Student: The target is antibiotic biosynthesis monooxygenase: MQVSEKCRGFTQLIEFQINPQQQDALVAALSTQSERLAEGHDGFLSASVQVSEDGRRVLNYLQWQSRADGEAAFKFFEQRGEDFWTLIRAHQATVVTFGSFQVLQSFERSHDNALHCRLNG

The starting antibody Fv, numbered sequentially along each chain, is: VH: EVQLVQSGAEVKKPGESLKISCKGSGYTFTEYWIGWVRQMPGKGLEWMGMIDPENSNTYYSEKFKVQVTISADKSISTAYLQWSSLKASDTAMYYCARLTGKKYLGLDYWGQGTLVTVSS VL: DIVMTQTPLSLSVTPGQPASISCRSSQSFEYEFLLRFMHWYLQKPGQSPQLLIYERSKRFSGVPDRFSGSGSGTDFTLKISRVEAEDVGVYYCMQSMPGLSTFGQGTKVEIK

Structure prediction before any mutation:
Amino acid sequence: MQVSEKCRGFTQLIEFQINPQQQDALVAALSTQSERLAEGHDGFLSASVQVSEDGRRVLNYLQWQSRADGEAAFKFFEQRGEDFWTLIRAHQATVVTFGSFQVLQSFERSHDNALHCRLNG
Amino acid sequence: EVQLVQSGAEVKKPGESLKISCKGSGYTFTEYWIGWVRQMPGKGLEWMGMIDPENSNTYYSEKFKVQVTISADKSISTAYLQWSSLKASDTAMYYCARLTGKKYLGLDYWGQGTLVTVSS
Amino acid sequence: DIVMTQTPLSLSVTPGQPASISCRSSQSFEYEFLLRFMHWYLQKPGQSPQLLIYERSKRFSGVPDRFSGSGSGTDFTLKISRVEAEDVGVYYCMQSMPGLSTFGQGTKVEIK
Repeated sequence: MQVSEKCRGFTQLIEFQINPQQQDALVAALSTQSERLAEGHDGFLSASVQVSEDGRRVLNYLQWQSRADGEAAFKFFEQRGEDFWTLIRAHQATVVTFGSFQVLQSFERSHDNALHCRLNG
Repeated sequence: EVQLVQSGAEVKKPGESLKISCKGSGYTFTEYWIGWVRQMPGKGLEWMGMIDPENSNTYYSEKFKVQVTISADKSISTAYLQWSSLKASDTAMYYCARLTGKKYLGLDYWGQGTLVTVSS
Repeated sequence: DIVMTQTPLSLSVTPGQPASISCRSSQSFEYEFLLRFMHWYLQKPGQSPQLLIYERSKRFSGVPDRFSGSGSGTDFTLKISRVEAEDVGVYYCMQSMPGLSTFGQGTKVEIK
């Protein structure tokens, strides 16, 4: 197992509280946003949309090359009326927590069963 | 002119029910959310929750979600705050306020407050 | 919940002198779009609260330009460049994240 010193990046984490009946629609909306980010924003690295086992929380986990890349993407959606606040209100969600994190290290298993750092700086 | 007019002061006993009102005028009522704020005697402001009058979707702060019911009747441009069984600790001033339909804005217009006194 | 902590809790100011009130949040508001959830209110004696500053630094309609708001991260400040008699009251910061709205505990401003 090797840890790369190039594994730098920036994580945005937003956790929503949501009624289970609205869960699928919220996940679809977040997934659509992630697809658009992957197509149009060079600093986007990855997204993971996760749901709690009781269906009442959704985690939107975004990874960026830099803080500035994340800020540019949110500004892009805000200018189109597709921002986070609009998304929350459309799906009757609330924010449980939000945070930003500098990525120090990450590990991921590859096809060869080795763990390695995923982030491409 | 945007106005939020609340129902008058109430003096109640523990165990009684109460429903206080907040009537909006001077704007399209269903375009803005209504929030409720408590101020206990001599204390600061506490957020209680809010309602979207268009569809009656409500959001409660964790502290208040089992203690009160927030509702609205859009046909008469009125929001409500309701207790099924008052406690002495519910003695406070209660304000309604409008959340703008615009993103990120806080509470732009406030009602005059409704003083609720709960005593034996 | 996001806790908003104000300092000082009480402030006595000579008329014409500046005043500064700090508000510290338990979570960081580092992005420009998050800063738009920060607001300030004034509750004058015997009155309902009124909006002073919204979205961190924007003055609400009718608010004099002696009031200004600033900050980022966890630290936010309301400044009054020259305190006047009508500025007496309790000042509250607030963050309005959907479903998580919270007020600071208030800062009472008095004239000495």

Tutor: Every structure and binding outcome here comes from computation rather than measurement.

Student: Would one predict that the mutant with VL p.Ser28Thr and p.Tyr31Phe binds less well than the starting design?

Tutor: No, better binding is predicted, so it becomes the parent. In CDR-L1, Tyr31 lies against target Phe10, Gln12 and Glu71, hydrogen-bonding to Gln12. Phenylalanine gives up that bond but keeps those neighbours and adds target Arg67 and Gly70, while VL Glu30 reaches target Ser100. VL position 28 only grazes target Phe98 either way. The site may prefer a ring without a hydroxyl, but the replacements come together, so neither earns sole credit.

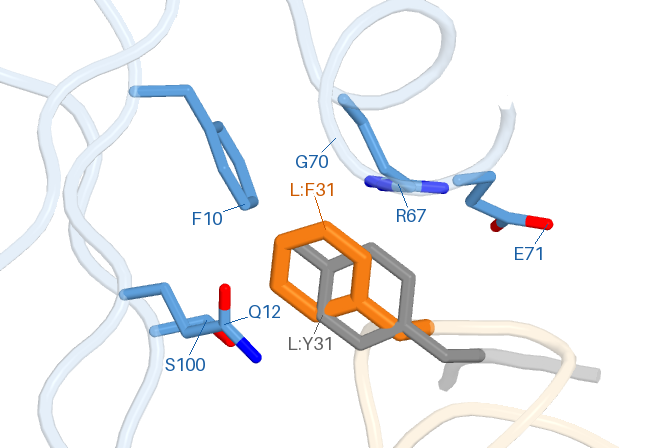
VL p.Tyr31Phe, with the old side chain gray, the new one orange, and target residues including Phe10, Gln12, Arg67 and Glu71 blue. In every panel, a dashed line is a polar contact in that particular model; the text goes by what most predictions agree on, which may be fewer bonds.

Student: Is the VL p.Pro98Glu mutant a better binder than the parent?

Tutor: No, it is predicted to be poorer. Pro98 in CDR-L3 rests on target Trp85 and shares a backbone hydrogen bond with target Val95. The mutant has no reliable pose, but glutamate plausibly loosens the loop and puts a charge beside nonpolar side chains.

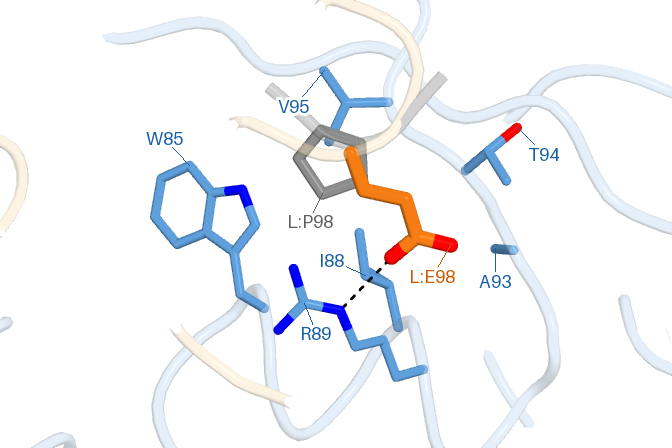
VL p.Pro98Glu with target Trp85, Ile88, Arg89 and Val95.

Student: True or false: VL p.Phe31Ser and the parent bind about equally?

Tutor: False; the mutant is modelled to bind worse. Serine merely brushes target Arg67 and Glu71, abandoning the ring's contacts with target Phe10, Gln12 and Gly70. VL Glu30 also loses its packing against target Ser100. Serine seems too small to fill this space between strand and helix.

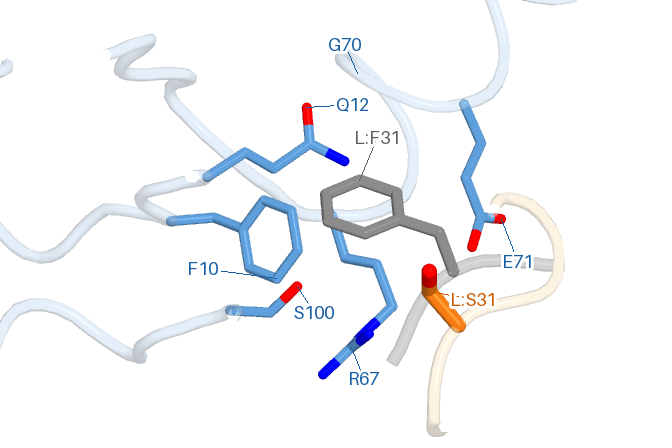
VL p.Phe31Ser among target Phe10, Gln12, Arg67, Gly70 and Glu71.

Student: Should we expect VH p.Trp33Tyr to weaken binding?

Tutor: No, comparable binding is expected, and the parent stays. Tryptophan in CDR-H1 leans on target Arg89, which tyrosine scarcely reaches. That packing apparently contributes little in this parent.

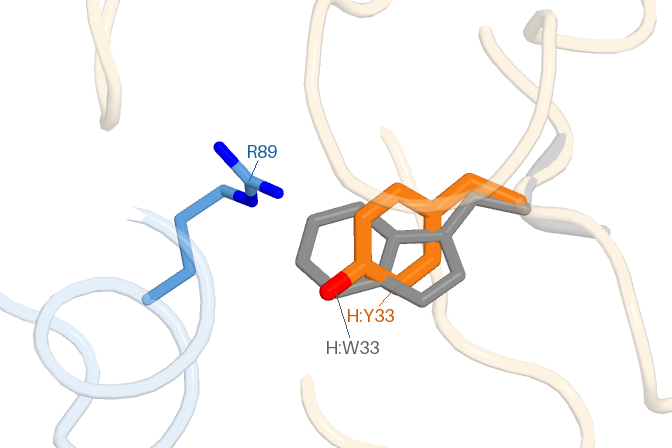
VH p.Trp33Tyr beside target Arg89, with the old binder laid onto the new pose.

Student: Does VL p.Met97Trp make a better binder?

Tutor: No, the prediction is a poorer one. Met97 in CDR-L3 fits against target Trp85, Val95 and Phe98. With tryptophan, the complex cannot be placed with confidence. A flexible side chain probably suits this hydrophobic patch better than a bulky, rigid indole.

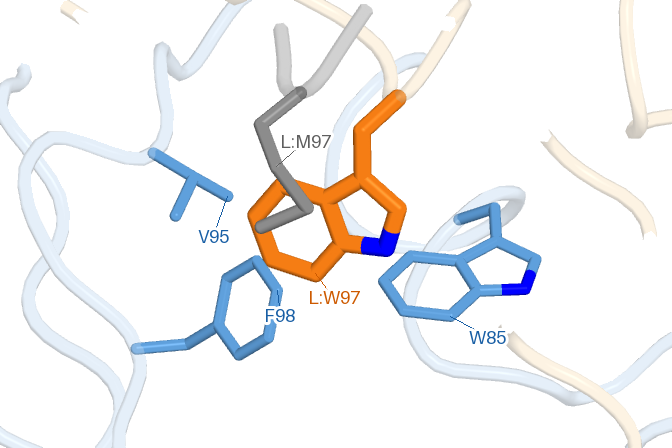
VL p.Met97Trp with target Trp85, Val95 and Phe98.

Student: Suppose I claim that VL p.Phe31Lys combined with VL p.Met97Trp binds about as well as the parent. True or false?

Tutor: False; predicted binding is far worse, with no dependable pose. The pair alters both the ring near target Phe10 and the methionine near target Phe98. Since the tryptophan alone does less harm, lysine probably adds to the damage by putting a charge where the ring fits.

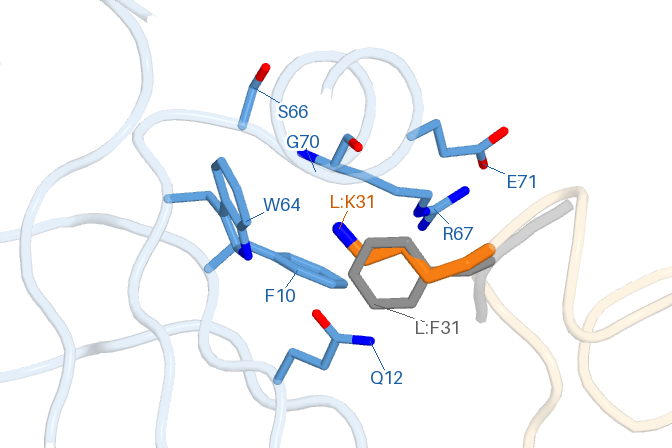
VL p.Phe31Lys laid onto the parent's pose, near target Phe10, Gln12, Trp64, Arg67 and Glu71.

Student: Is weaker binding predicted for VL p.Arg36Lys?

Tutor: No, similar binding is predicted, so the parent keeps arginine. Either CDR-L1 residue forms a salt bridge with target Glu78, suggesting that the shared positive charge suffices. Elsewhere, target Trp85 trades VL Phe37 and Met97 for VH Trp33 and Leu105, and VL Glu30 settles against target Arg67.

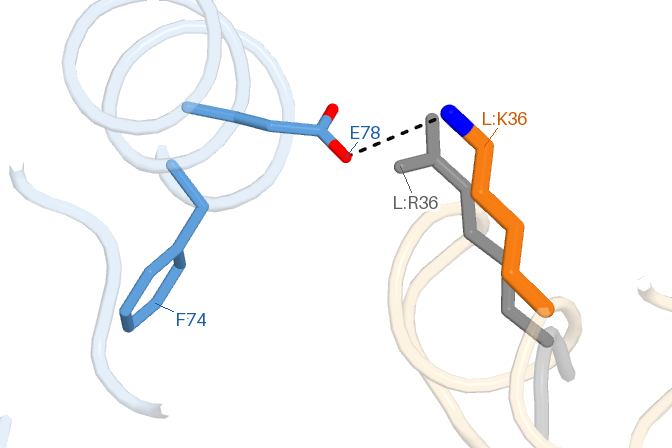
VL p.Arg36Lys with target Phe74 and Glu78.

Student: Is the VL p.Phe31Arg version better than the parent?

Tutor: No, it is computed to bind far more poorly, and no trustworthy pose emerges. Phenylalanine sits against target Phe10 and Arg67, so arginine may suffer both partial burial and repulsion, despite target Glu71 nearby. Alongside serine and lysine, this points to a preference for an uncharged ring.

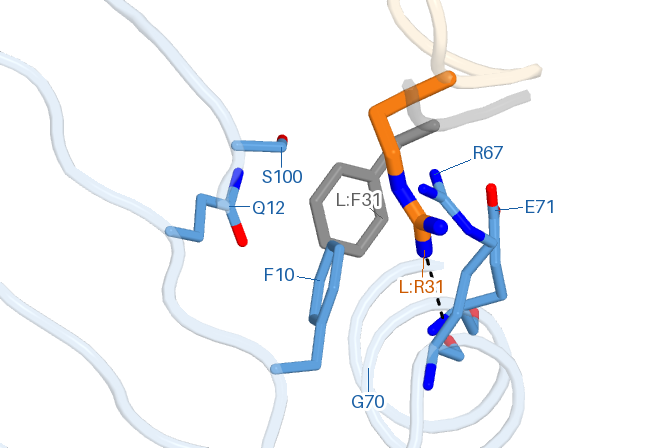
VL p.Phe31Arg among target Phe10, Gln12, Arg67 and Glu71.

Student: True or false: VH p.Tyr59Ser leaves binding about the same?

Tutor: True, as modelled, and the parent is unchanged. Tyr59 in CDR-H2 covers target Gln92 and Thr94. Serine only skims Thr94, and VH Asn57 stops packing against target Gln92. These contacts seem dispensable here.

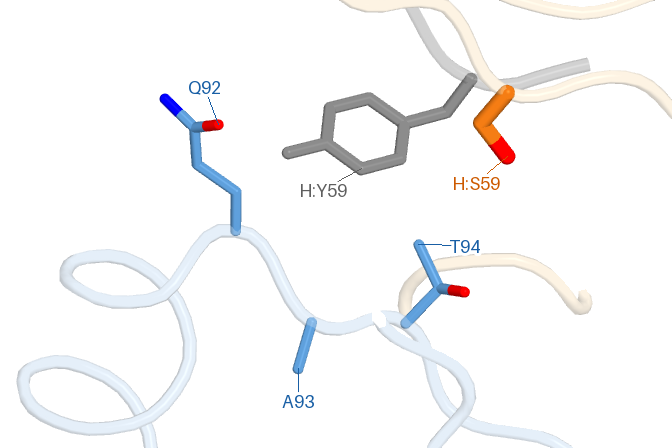
VH p.Tyr59Ser with target Gln92, Ala93 and Thr94.

Student: Would you expect VH p.Lys102Gln to bind less well?

Tutor: No, I would expect comparable binding, so lysine stays. This CDR-H3 lysine lies against target Arg89 and hydrogen-bonds to it through the backbone, whereas glutamine hardly meets it. Removing a positive charge near arginine might offset the lost contact.

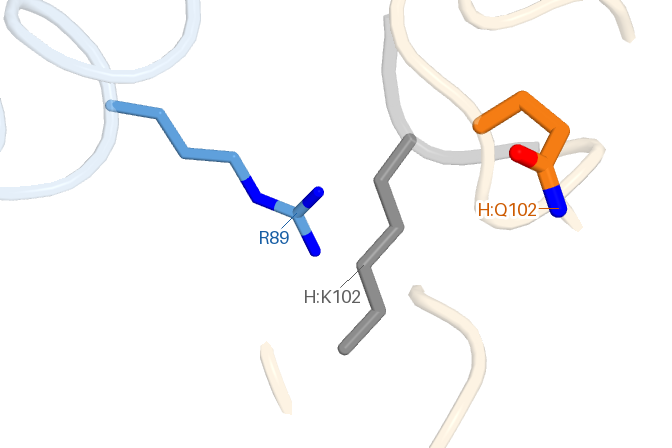
VH p.Lys102Gln beside target Arg89.

Student: Is VH p.Leu99Asp a better binder than the parent?

Tutor: Yes, it is predicted to be better, and it becomes the parent. Leucine at this CDR-H3 position has no consistent target contact, while aspartate forms a salt bridge with target Arg89. VH Met50 and Tyr59 also close on that arginine, and the VH Thr58 backbone hydrogen-bonds to target Gln92. In exchange, VH Tyr59 leaves target Thr94, VH Lys102 loses its bond to target Arg89, and VH Lys103 loses its salt bridge with target Asp83. Giving the arginine an opposite charge plausibly drives the gain.

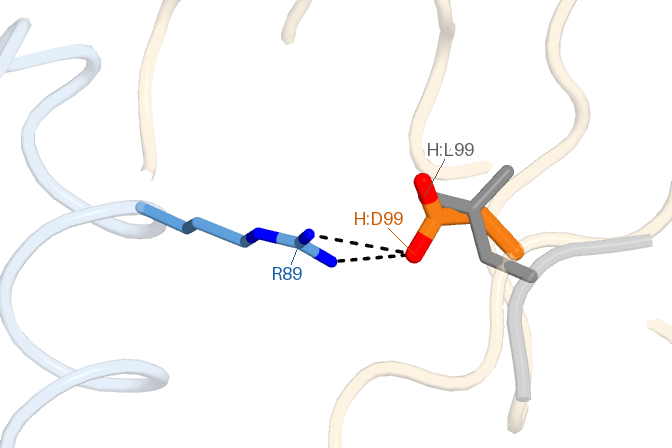
VH p.Leu99Asp and target Arg89, with the old binder laid onto the new pose.

Student: My claim is that VL p.Glu30Asp and this parent bind about equally. Is that true?

Tutor: True, they are computed to be on par, and glutamate is retained. Both CDR-L1 acids hydrogen-bond to target Ser100 and, through their backbone, to target Arg67. The shorter aspartate gains a salt bridge with Arg67 but loses contact with target Gly99 and the bond to the Ser100 backbone, while VL Phe33 leaves target Glu71. The changes appear to cancel.

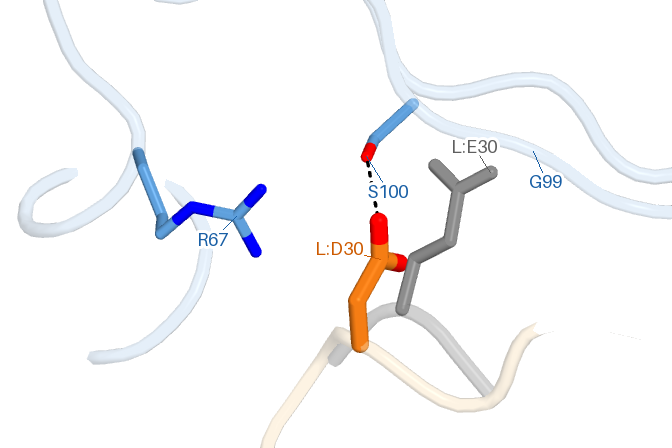
VL p.Glu30Asp with target Arg67, Gly99 and Ser100.

Student: Is weaker binding expected with VL p.Ser96Gly?

Tutor: Yes, weaker binding is predicted. The CDR-L3 serine only grazes target Arg89, and glycine makes no lasting contact. VL Phe33 exchanges target Glu71 for Ile14 and Phe84, and VL Leu100 gains target Val95, so the contacts do not explain the decline. Glycine may make the loop too flexible.

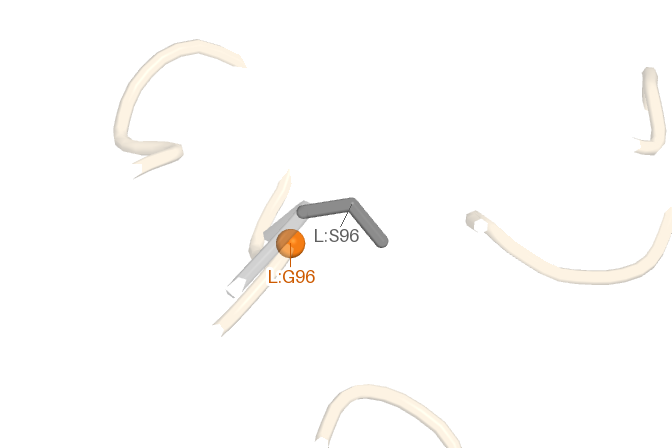
VL p.Ser96Gly, with no target residue close enough to draw.

Student: Does pairing VH p.Asn57Arg with VL p.Gly99Phe give a better binder?

Tutor: No, a far poorer one is predicted. In the parent, Asn57 in CDR-H2 rests against target Gln92, and Gly99 in CDR-L3 lightly touches target Ala93 and Thr94. The mutant yields no credible pose. Either larger side chain could crowd this stretch of the target, and their effects cannot be separated.

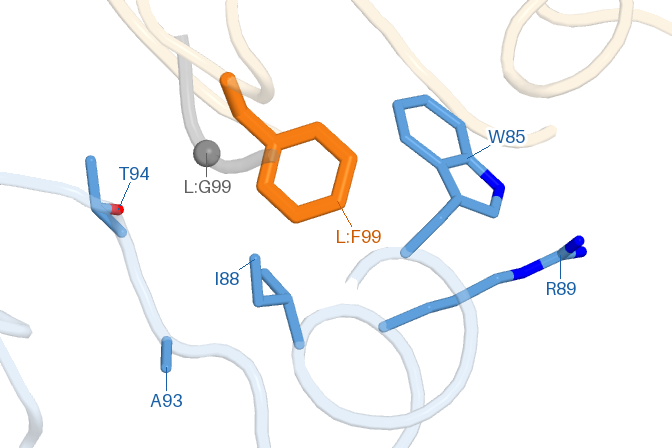
VL p.Gly99Phe with target Trp85, Ile88, Arg89, Ala93 and Thr94.

Student: True or false: VL p.Leu100Asn binds about as well as the parent?

Tutor: False; it is modelled to bind better and is carried forward. The CDR-L3 leucine barely reaches target Thr94, whereas asparagine hydrogen-bonds to the backbone of target Val95. An amide likely suits this exposed strand backbone. Contacts shift elsewhere too: VH Lys103 meets target Asp83 and makes a backbone hydrogen bond to target Arg89, and VH Tyr104 switches its hydrogen bond from target Asp83 to Glu78. Target Arg89 loses both the VH Met50 contact and the VH Asp99 salt bridge, so the new bond may be only part of the explanation.

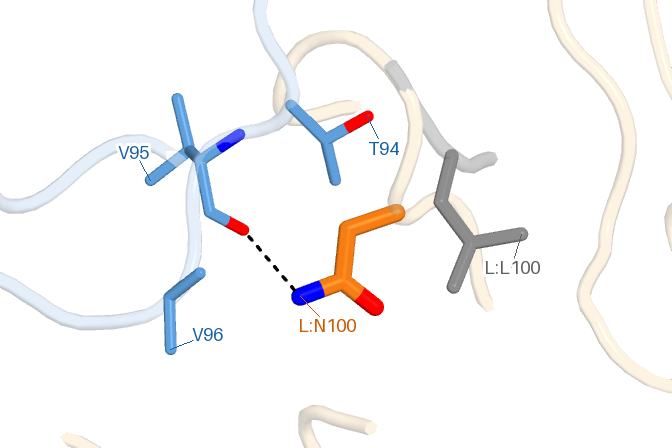
VL p.Leu100Asn with target Thr94, Val95 and Val96.

Student: Which design is best overall?

Tutor: The one carrying VH p.Leu99Asp with VL p.Ser28Thr, p.Tyr31Phe and p.Leu100Asn. It is predicted to bind far better than the start, with moderate confidence in its interface. Its sequence is: VH: EVQLVQSGAEVKKPGESLKISCKGSGYTFTEYWIGWVRQMPGKGLEWMGMIDPENSNTYYSEKFKVQVTISADKSISTAYLQWSSLKASDTAMYYCARDTGKKYLGLDYWGQGTLVTVSS VL: DIVMTQTPLSLSVTPGQPASISCRSSQTFEFEFLLRFMHWYLQKPGQSPQLLIYERSKRFSGVPDRFSGSGSGTDFTLKISRVEAEDVGVYYCMQSMPGNSTFGQGTKVEIK

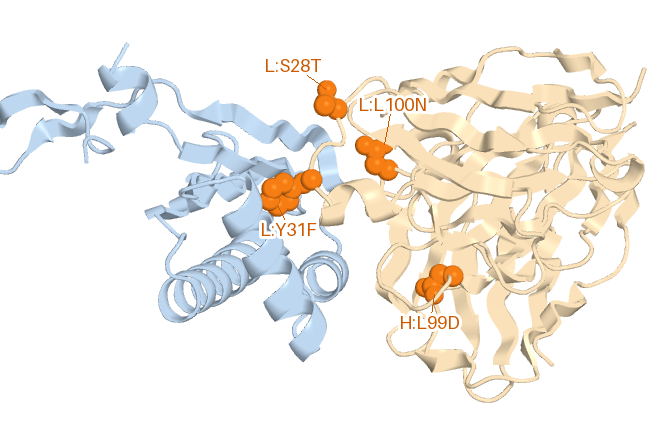
The whole final complex, with the target pale blue, the binder pale orange, and side chains that differ from the start as orange spheres.

Student: What does this target want from a binder?

Tutor: The predictions favor a nonpolar core supplied by VL: phenylalanine at 31 between target Phe10 and the helix bearing Arg67 and Glu71, flexible methionine at 97 against target Trp85, Val95 and Phe98, and proline at 98, its backbone paired with target Val95. VL Phe29, Phe33, Leu34 and Phe37 add modelled packing, though no replacement tests them.

Around that core, they favor an amide at VL 100 for the target's strand backbone and aspartate at VH 99 near target Arg89, although that salt bridge does not persist. Either arginine or lysine serves at VL 36, opposite target Glu78, and either acid at VL 30. VH 33, 59 and 102 tolerate the replacements tried.

They disfavor a small or positive residue at VL 31, tryptophan at VL 97, glutamate at VL 98, glycine at VL 96, and bulky residues introduced together at VH 57 and VL 99.